# Editing a minibinder against dTDP-4-dehydrorhamnose 3,5-epimerase

Target, the epimerase from Pseudomonadota (possibly a single domain): MSDFGTGGSIAQINHTLTRGRGTIRGMHYQRPRHDEAKFVSCLEGVIFDVAIDIRPDSPTNLQWHGEILSAENARSMMIPGGFAHGFQTLTENCELVYLHDKPYAPESEGGLNPLDPRLAISWPLEMAQMSERDRAFAFIPG

Starting minibinder, 66 residues: MRLEITLNGVYYVFDIERDPDTGNVGRGVLTEYDENDLDPAKAIEYDVILQVFPDGSTRVTVRRRR

A model of the two together, with the target as the first chain:
């Protein structure tokens, strides 16, 4: 249960554990009208956190931005609505906390393959693991 | 750890600490302010519990204090 109800702009808090170093998760988003902003923070470990602009008419469409987030540097990354999110763990046992401004809407979920050459994300490590779901995301045509 | 976030006119402070006895539980307080009026008497506070279970799954429990 990660939904705390109403009252403010934060609709949901999620907490995750990713055990293996080099694990890639992503690239995840929710479609309009459930596109969400999320704030990503690292409670334990070190990750390379990435946002990709997926707005079709944006001048920065499919461009990505990455940041190192760790418990030690205490940085957070804001992923706006209309962007996809993913990360690679750089240590074992990474724990993340997410603050979301929209509830989870599984019927609106979408994804991009994190290894798609059209995205050209500069992952710091060789990919060690990726979920079956994330591996199944299609490459962008063309 | 302290997270500070402004979103849609609301300023949030989220203070999180790990349970020293287990390490599998985080406890925190999420506080909401009007970003233009940081009066503690008007803030809304929530208790937040973050749990990690042996199978790697997690749970977040949120309860408004006042």

The site lay mostly on target strands, with hydrophobic Ile13, Leu17, Phe39, Leu43 and Leu99 alongside His15 and Glu95. Target loops added Phe4, Ser9, Ile10, Arg19 and Asp101. The binder met this surface with five strands.

Every structure and binding outcome here was computed, not measured. Each variant was built on and compared with the incumbent, the best design up to that point.

## Isoleucine 16 to tryptophan, leucine 50 to glutamine

This variant was predicted to bind less strongly than the starting design. Binder Ile16 had rested against target Leu43, and binder Leu50 against target His15. The variant could not be placed reliably, so neither added bulk nor added polarity could be singled out.

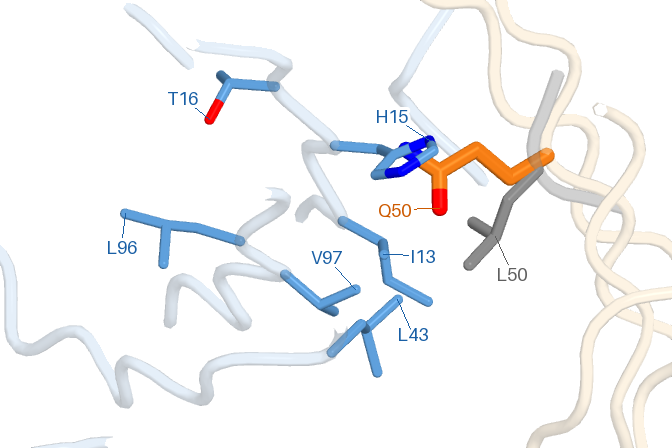
Leucine 50 to glutamine, overlaid on the earlier pose near target His15, with the old side chain gray, the new one orange and target residues blue. Dashes in these pictures mark polar contacts in a single prediction; the text follows the consensus of the predictions, so the two can differ.

## Leucine 3 to lysine, valine 60 to tryptophan

The pair was a predicted loss for binding. Binder Leu3 had touched target Ser41, while binder Val60 lay against target Ile13, Asn14 and His15. No dependable pose emerged; tryptophan may have been too large for valine's place.

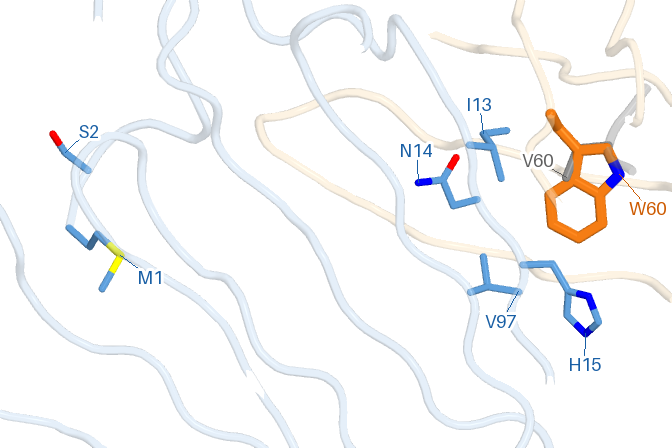
Valine 60 to tryptophan, with target Ile13, Asn14 and His15.

## Leucine 3 to arginine, leucine 50 to lysine

Modelled with the target, this variant seemed a far weaker binder. The leucines, on strands 1 and 4, had covered target Ser41 and His15. Burying charges there would plausibly be costly, though the new pose was uncertain.

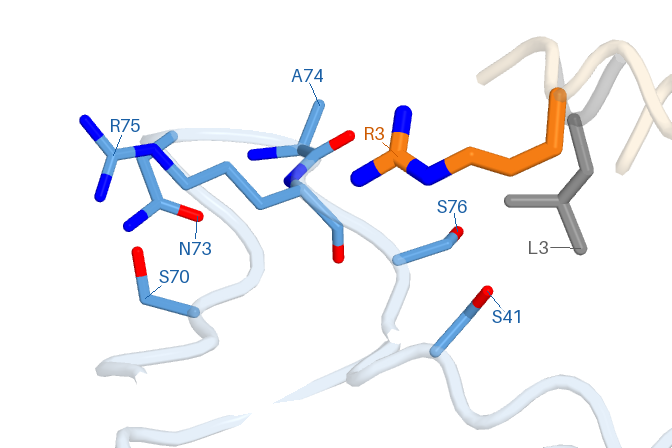
Leucine 3 to arginine, overlaid on the earlier pose near target Ser41 and Arg75.

## Leucine 7 to glutamine, threonine 58 to asparagine

With these edits, the binder was expected to fall far short of the incumbent. Binder Leu7 had contacted target Ser9, Phe39 and Asp101, and binder Thr58 had hydrogen-bonded to the backbone of target His15. Either interaction may have suffered, but no reliable complex showed which.

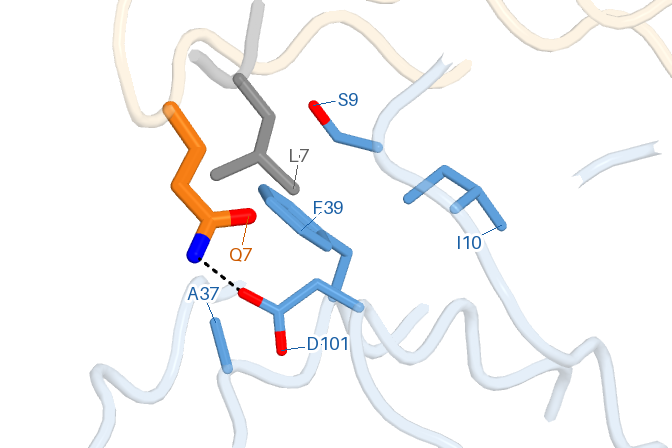
Leucine 7 to glutamine, with target Ser9, Phe39 and Asp101.

## Leucine 3 to glutamine, leucine 50 to arginine

Modelling suggested that these edits greatly loosened binding. Polar side chains again replaced the leucines facing target Ser41 and His15, and the placement was again doubtful. At least one position probably needed a nonpolar residue.

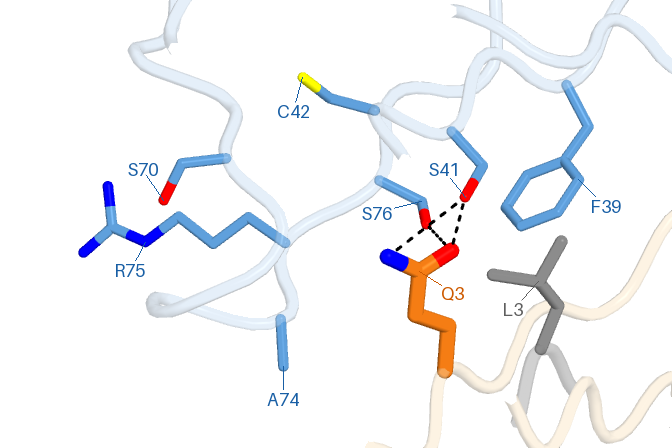
Leucine 3 to glutamine, with target Phe39 and Ser41.

## Isoleucine 5 to phenylalanine, leucine 7 to methionine

This variant was predicted to bind far more strongly and became the incumbent. On strand 1, binder Phe5 kept isoleucine's contacts with target Phe39 and Leu99 and added Met78. Binder Met7 stayed against target Asp101, traded packing against target Ser9 and Phe39 for Ile10 and Met78, and hydrogen-bonded through its backbone to target Ser9. Nearby, binder Asn8 gained a hydrogen bond to target Asp101.

A broad ring and a long, flexible side chain may have filled this hydrophobic patch better, though their contributions were not separated.

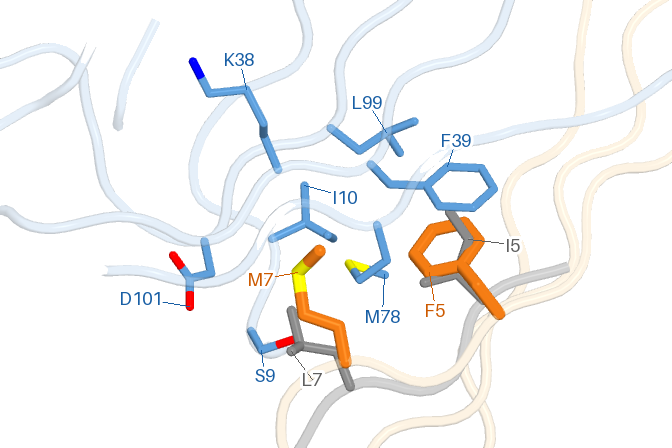
Isoleucine 5 to phenylalanine and leucine 7 to methionine, with target Phe39, Met78 and Leu99.

## Leucine 30 to histidine, leucine 50 to asparagine

These edits were a large predicted loss. Binder Leu30, on strand 3, had met target Leu99 in the incumbent, while binder Leu50 still met target His15. The variant had no trustworthy pose, perhaps because both nonpolar side chains became polar.

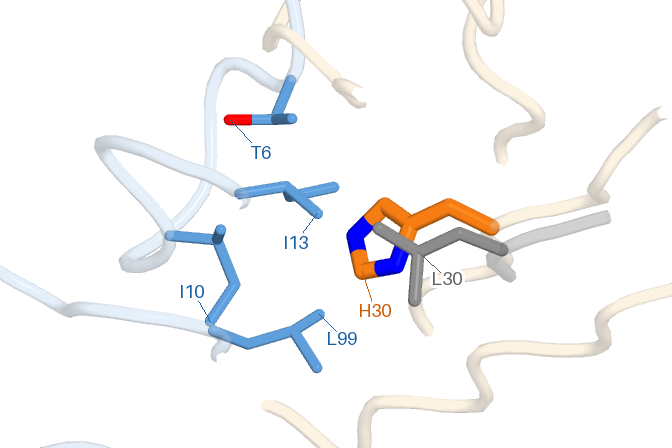
Leucine 30 to histidine, overlaid on the earlier pose near target Ile13 and Leu99.

## Tyrosine 12 to leucine, glutamine 51 to methionine

In the model, this variant appeared to bind much more weakly. Binder Leu12 still touched target Ile10 but lacked tyrosine's hydrogen bonds to target Ser9 and Ile10. Binder position 51 only grazed target His15 before and after, making the missing hydroxyl the likelier cause.

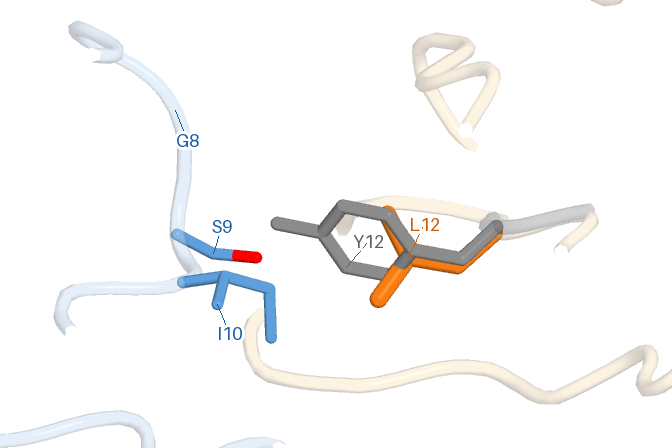
Tyrosine 12 to leucine, with target Gly8, Ser9 and Ile10.

## Glutamate 32 to tyrosine, valine 48 to leucine

Carrying this pair, the binder was expected to trail the incumbent badly. Binder Glu32 had lain against target Thr6, and binder Val48 against target Ile13. Both replacements were larger, so crowding was possible, but the pose was too uncertain to tell.

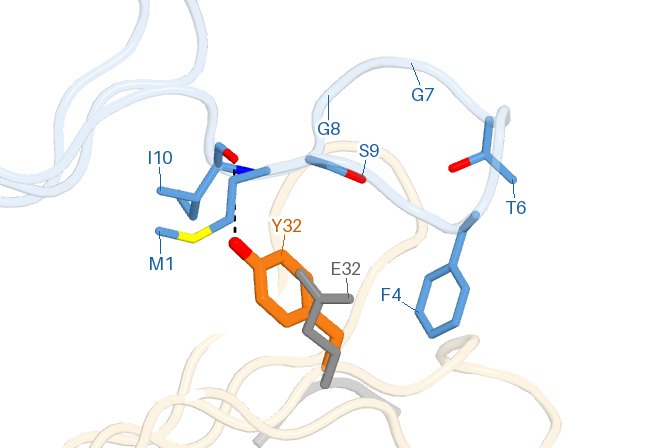
Glutamate 32 to tyrosine, with target Thr6, Gly7 and Ser9.

## Isoleucine 16 to threonine, arginine 64 to glycine

The modelled complex pointed to much looser binding. Binder Ile16 had only brushed target Leu43, and binder Arg64 had no lasting contact, nor did either replacement. The binder took a different pose, which these contacts did not explain.

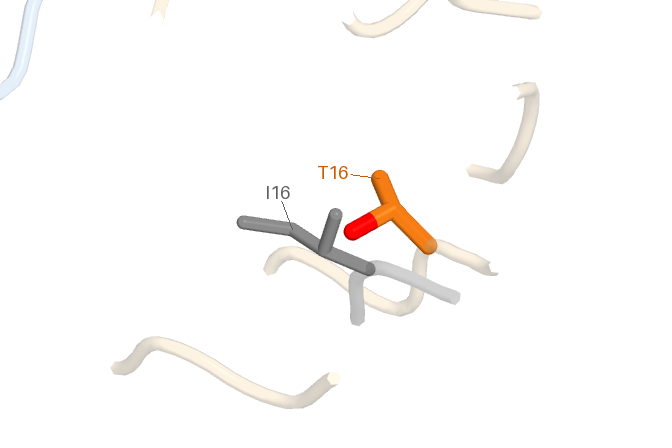
Isoleucine 16 to threonine, with the old binder overlaid on the new pose and no target residue near enough to draw.

## Phenylalanine 14 to valine, threonine 58 to serine

Predicted binding was far weaker than the incumbent's. Binder Phe14 had covered target Leu99, and binder Thr58 had engaged target His15 and Thr16. Serine retained a hydroxyl, but both edits removed nonpolar surface, possibly explaining why no convincing pose formed.

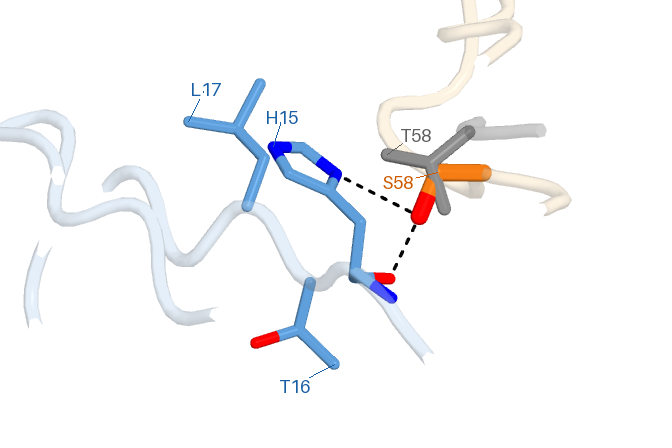
Threonine 58 to serine, with target His15, Thr16 and Leu17.

## Leucine 30 to alanine, glutamate 32 to arginine

This pair was a heavy computed loss for binding. The original strand 3 residues had touched target Leu99 and Thr6, respectively. With the new placement unresolved, either the shortened side chain or the reversed charge could have been responsible.

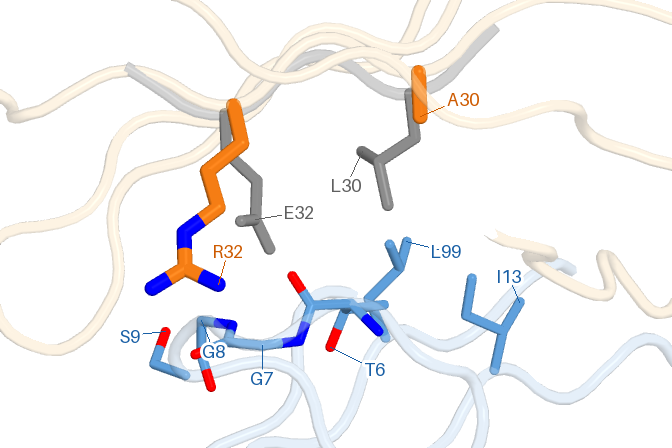
Leucine 30 to alanine and glutamate 32 to arginine, overlaid on the earlier pose near target Thr6 and Leu99.

## Glutamate 32 to lysine, valine 52 to tryptophan

As modelled, this variant looked a much poorer binder. It reversed the charge beside target Thr6 and put a bulky ring where binder Val52 had met target Leu17. Either might have spoiled the fit; no firm pose was obtained.

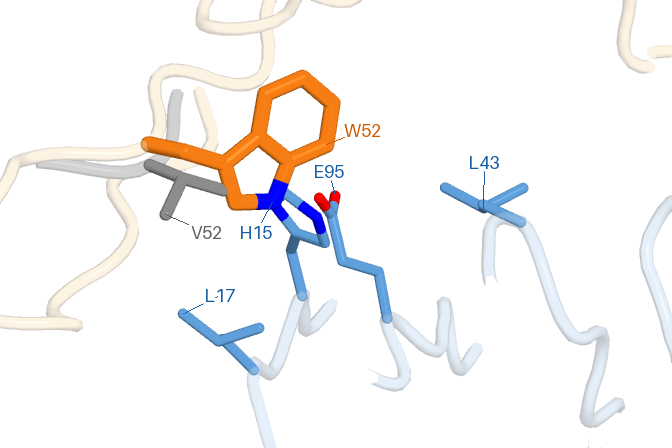
Valine 52 to tryptophan, overlaid on the earlier pose near target His15 and Leu17.

## Valine 10 to phenylalanine, leucine 50 to phenylalanine

With both rings included, the variant was expected to outbind the incumbent, and replaced it. Binder Phe10 lay against target Ser9, which valine had scarcely reached, and binder Phe50 kept the contact with target His15. Binder Phe14 also reached target Ile13, while a hydrogen bond to target Ser9 was gained by binder Asn8 and lost by binder Met7.

Unlike the polar residues tried at position 50, phenylalanine offered histidine a flat, nonpolar face. That may have helped, though neither edit was tested alone.

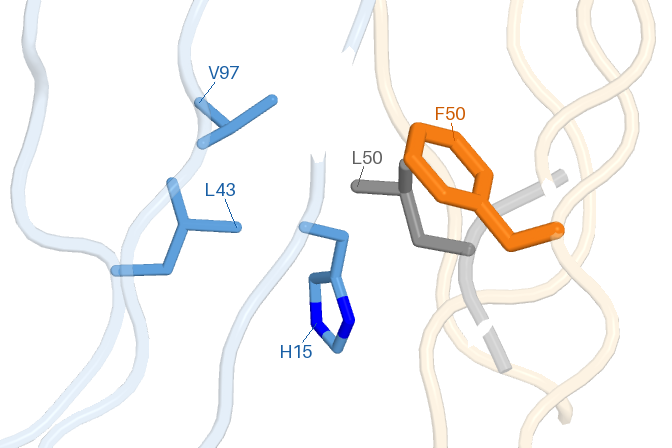
Leucine 50 to phenylalanine, with target His15, Leu43 and Val97.

## Leucine 30 to glutamate, proline 54 to glutamine

Modelling indicated that these edits sharply weakened binding. Binder Leu30 had sat against target Ile10 and Leu99, whereas binder Pro54, in a loop, only skimmed target Arg19. The pose was unreliable, but a charge among hydrophobic neighbours seemed a likely liability.

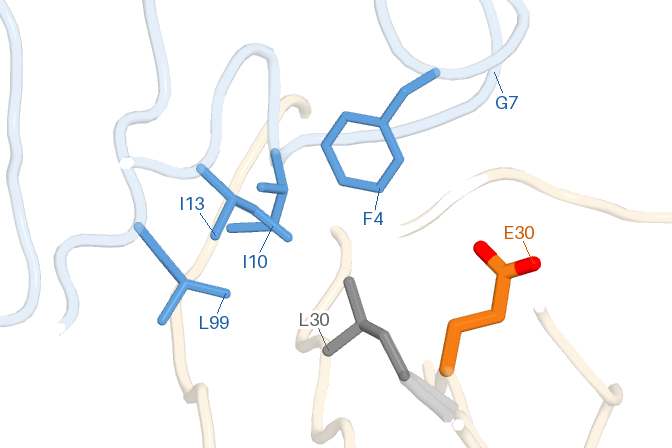
Leucine 30 to glutamate, overlaid on the earlier pose near target Ile10 and Leu99.

## Tyrosine 12 to valine, glutamate 32 to arginine

The variant was predicted to bind far less strongly. Binder Tyr12 and Glu32 had both hydrogen-bonded to the backbone of target Ser9. Replacing them may have released that loop, although no credible complex was available to inspect.

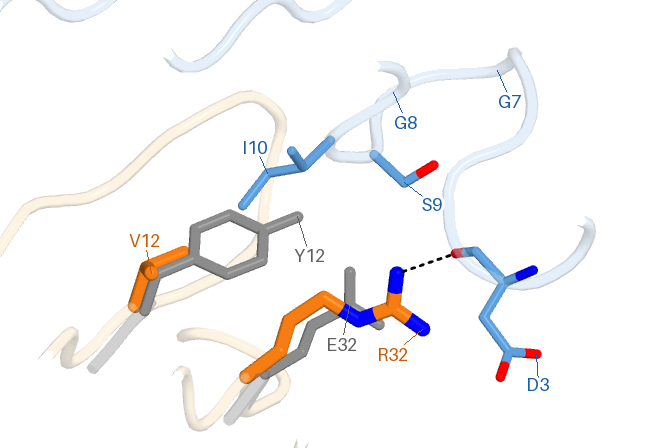
Tyrosine 12 to valine and glutamate 32 to arginine, with target Ser9 and Ile10.

## Glycine 56 to aspartate, arginine 66 to glutamine

The pair was a predicted gain for binding and was carried forward. On strand 5, binder Gly56 had hardly reached target Leu17, whereas Asp56 formed a salt bridge with target Arg19. Binder Thr58 shifted its hydrogen bond with target His15 to that residue's backbone. Binder position 66 made no stable contact either way, so the new charge pair was the likelier contributor.

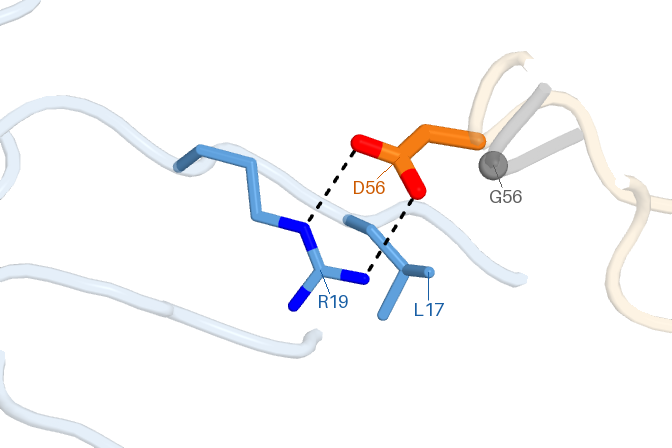
Glycine 56 to aspartate, with target Leu17 and Arg19.

## Threonine 61 to tryptophan, arginine 63 to lysine

In the computed complex, this variant seemed a weaker binder. Binder Thr61 had rested on target Met1, and binder Arg63 had lightly touched target Asp3. Neither replacement held a contact, suggesting a poorer grip on the target's N-terminal segment.

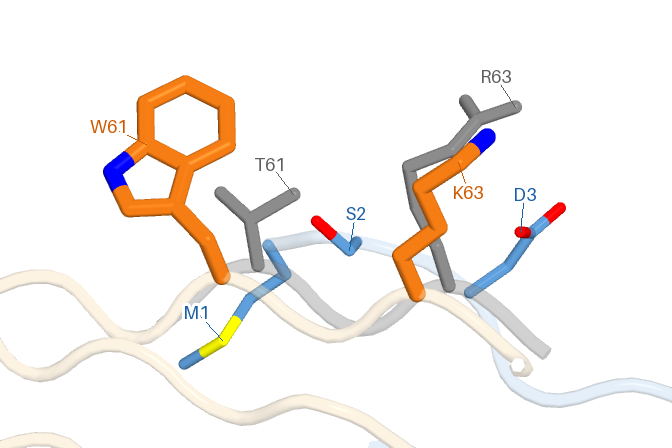
Threonine 61 to tryptophan and arginine 63 to lysine, with target Met1, Ser2 and Asp3.

## The resulting design

The best design carried Phe5, Met7, Phe10, Phe50, Asp56 and Gln66. Its interface was confidently modelled, and it was predicted to bind far more strongly than the start.

Final sequence: MRLEFTMNGFYYVFDIERDPDTGNVGRGVLTEYDENDLDPAKAIEYDVIFQVFPDDSTRVTVRRRQ

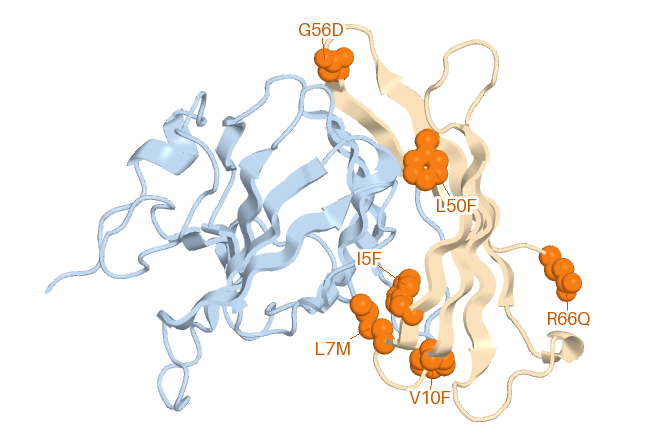
The whole final complex, with the target pale blue, the binder pale orange and side chains differing from the start as orange spheres.

## What the predictions favored

Because edits came in pairs, preferences at single positions remained inferences. The predictions favored large hydrophobic side chains at binder positions 5 and 7, over target Phe39 and Met78, supported by binder Phe14 and Leu30 against target Leu99. Target His15 was best matched by a nonpolar residue, possibly an aromatic one, at binder position 50.

Polar groups were favored where they had specific partners: binder Tyr12 with the backbone of target Ser9 and Ile10, binder Thr58 with the backbone of target His15, and binder Asp56 with target Arg19. Binder Phe10 added packing along target Gly7 to Ser9.

On the binder, the predictions argued against polar or charged residues at positions 3, 30 and 50, smaller ones at 12, 14 and 30, positive charge at 32, and extra bulk in place of the valines at 48, 52 and 60.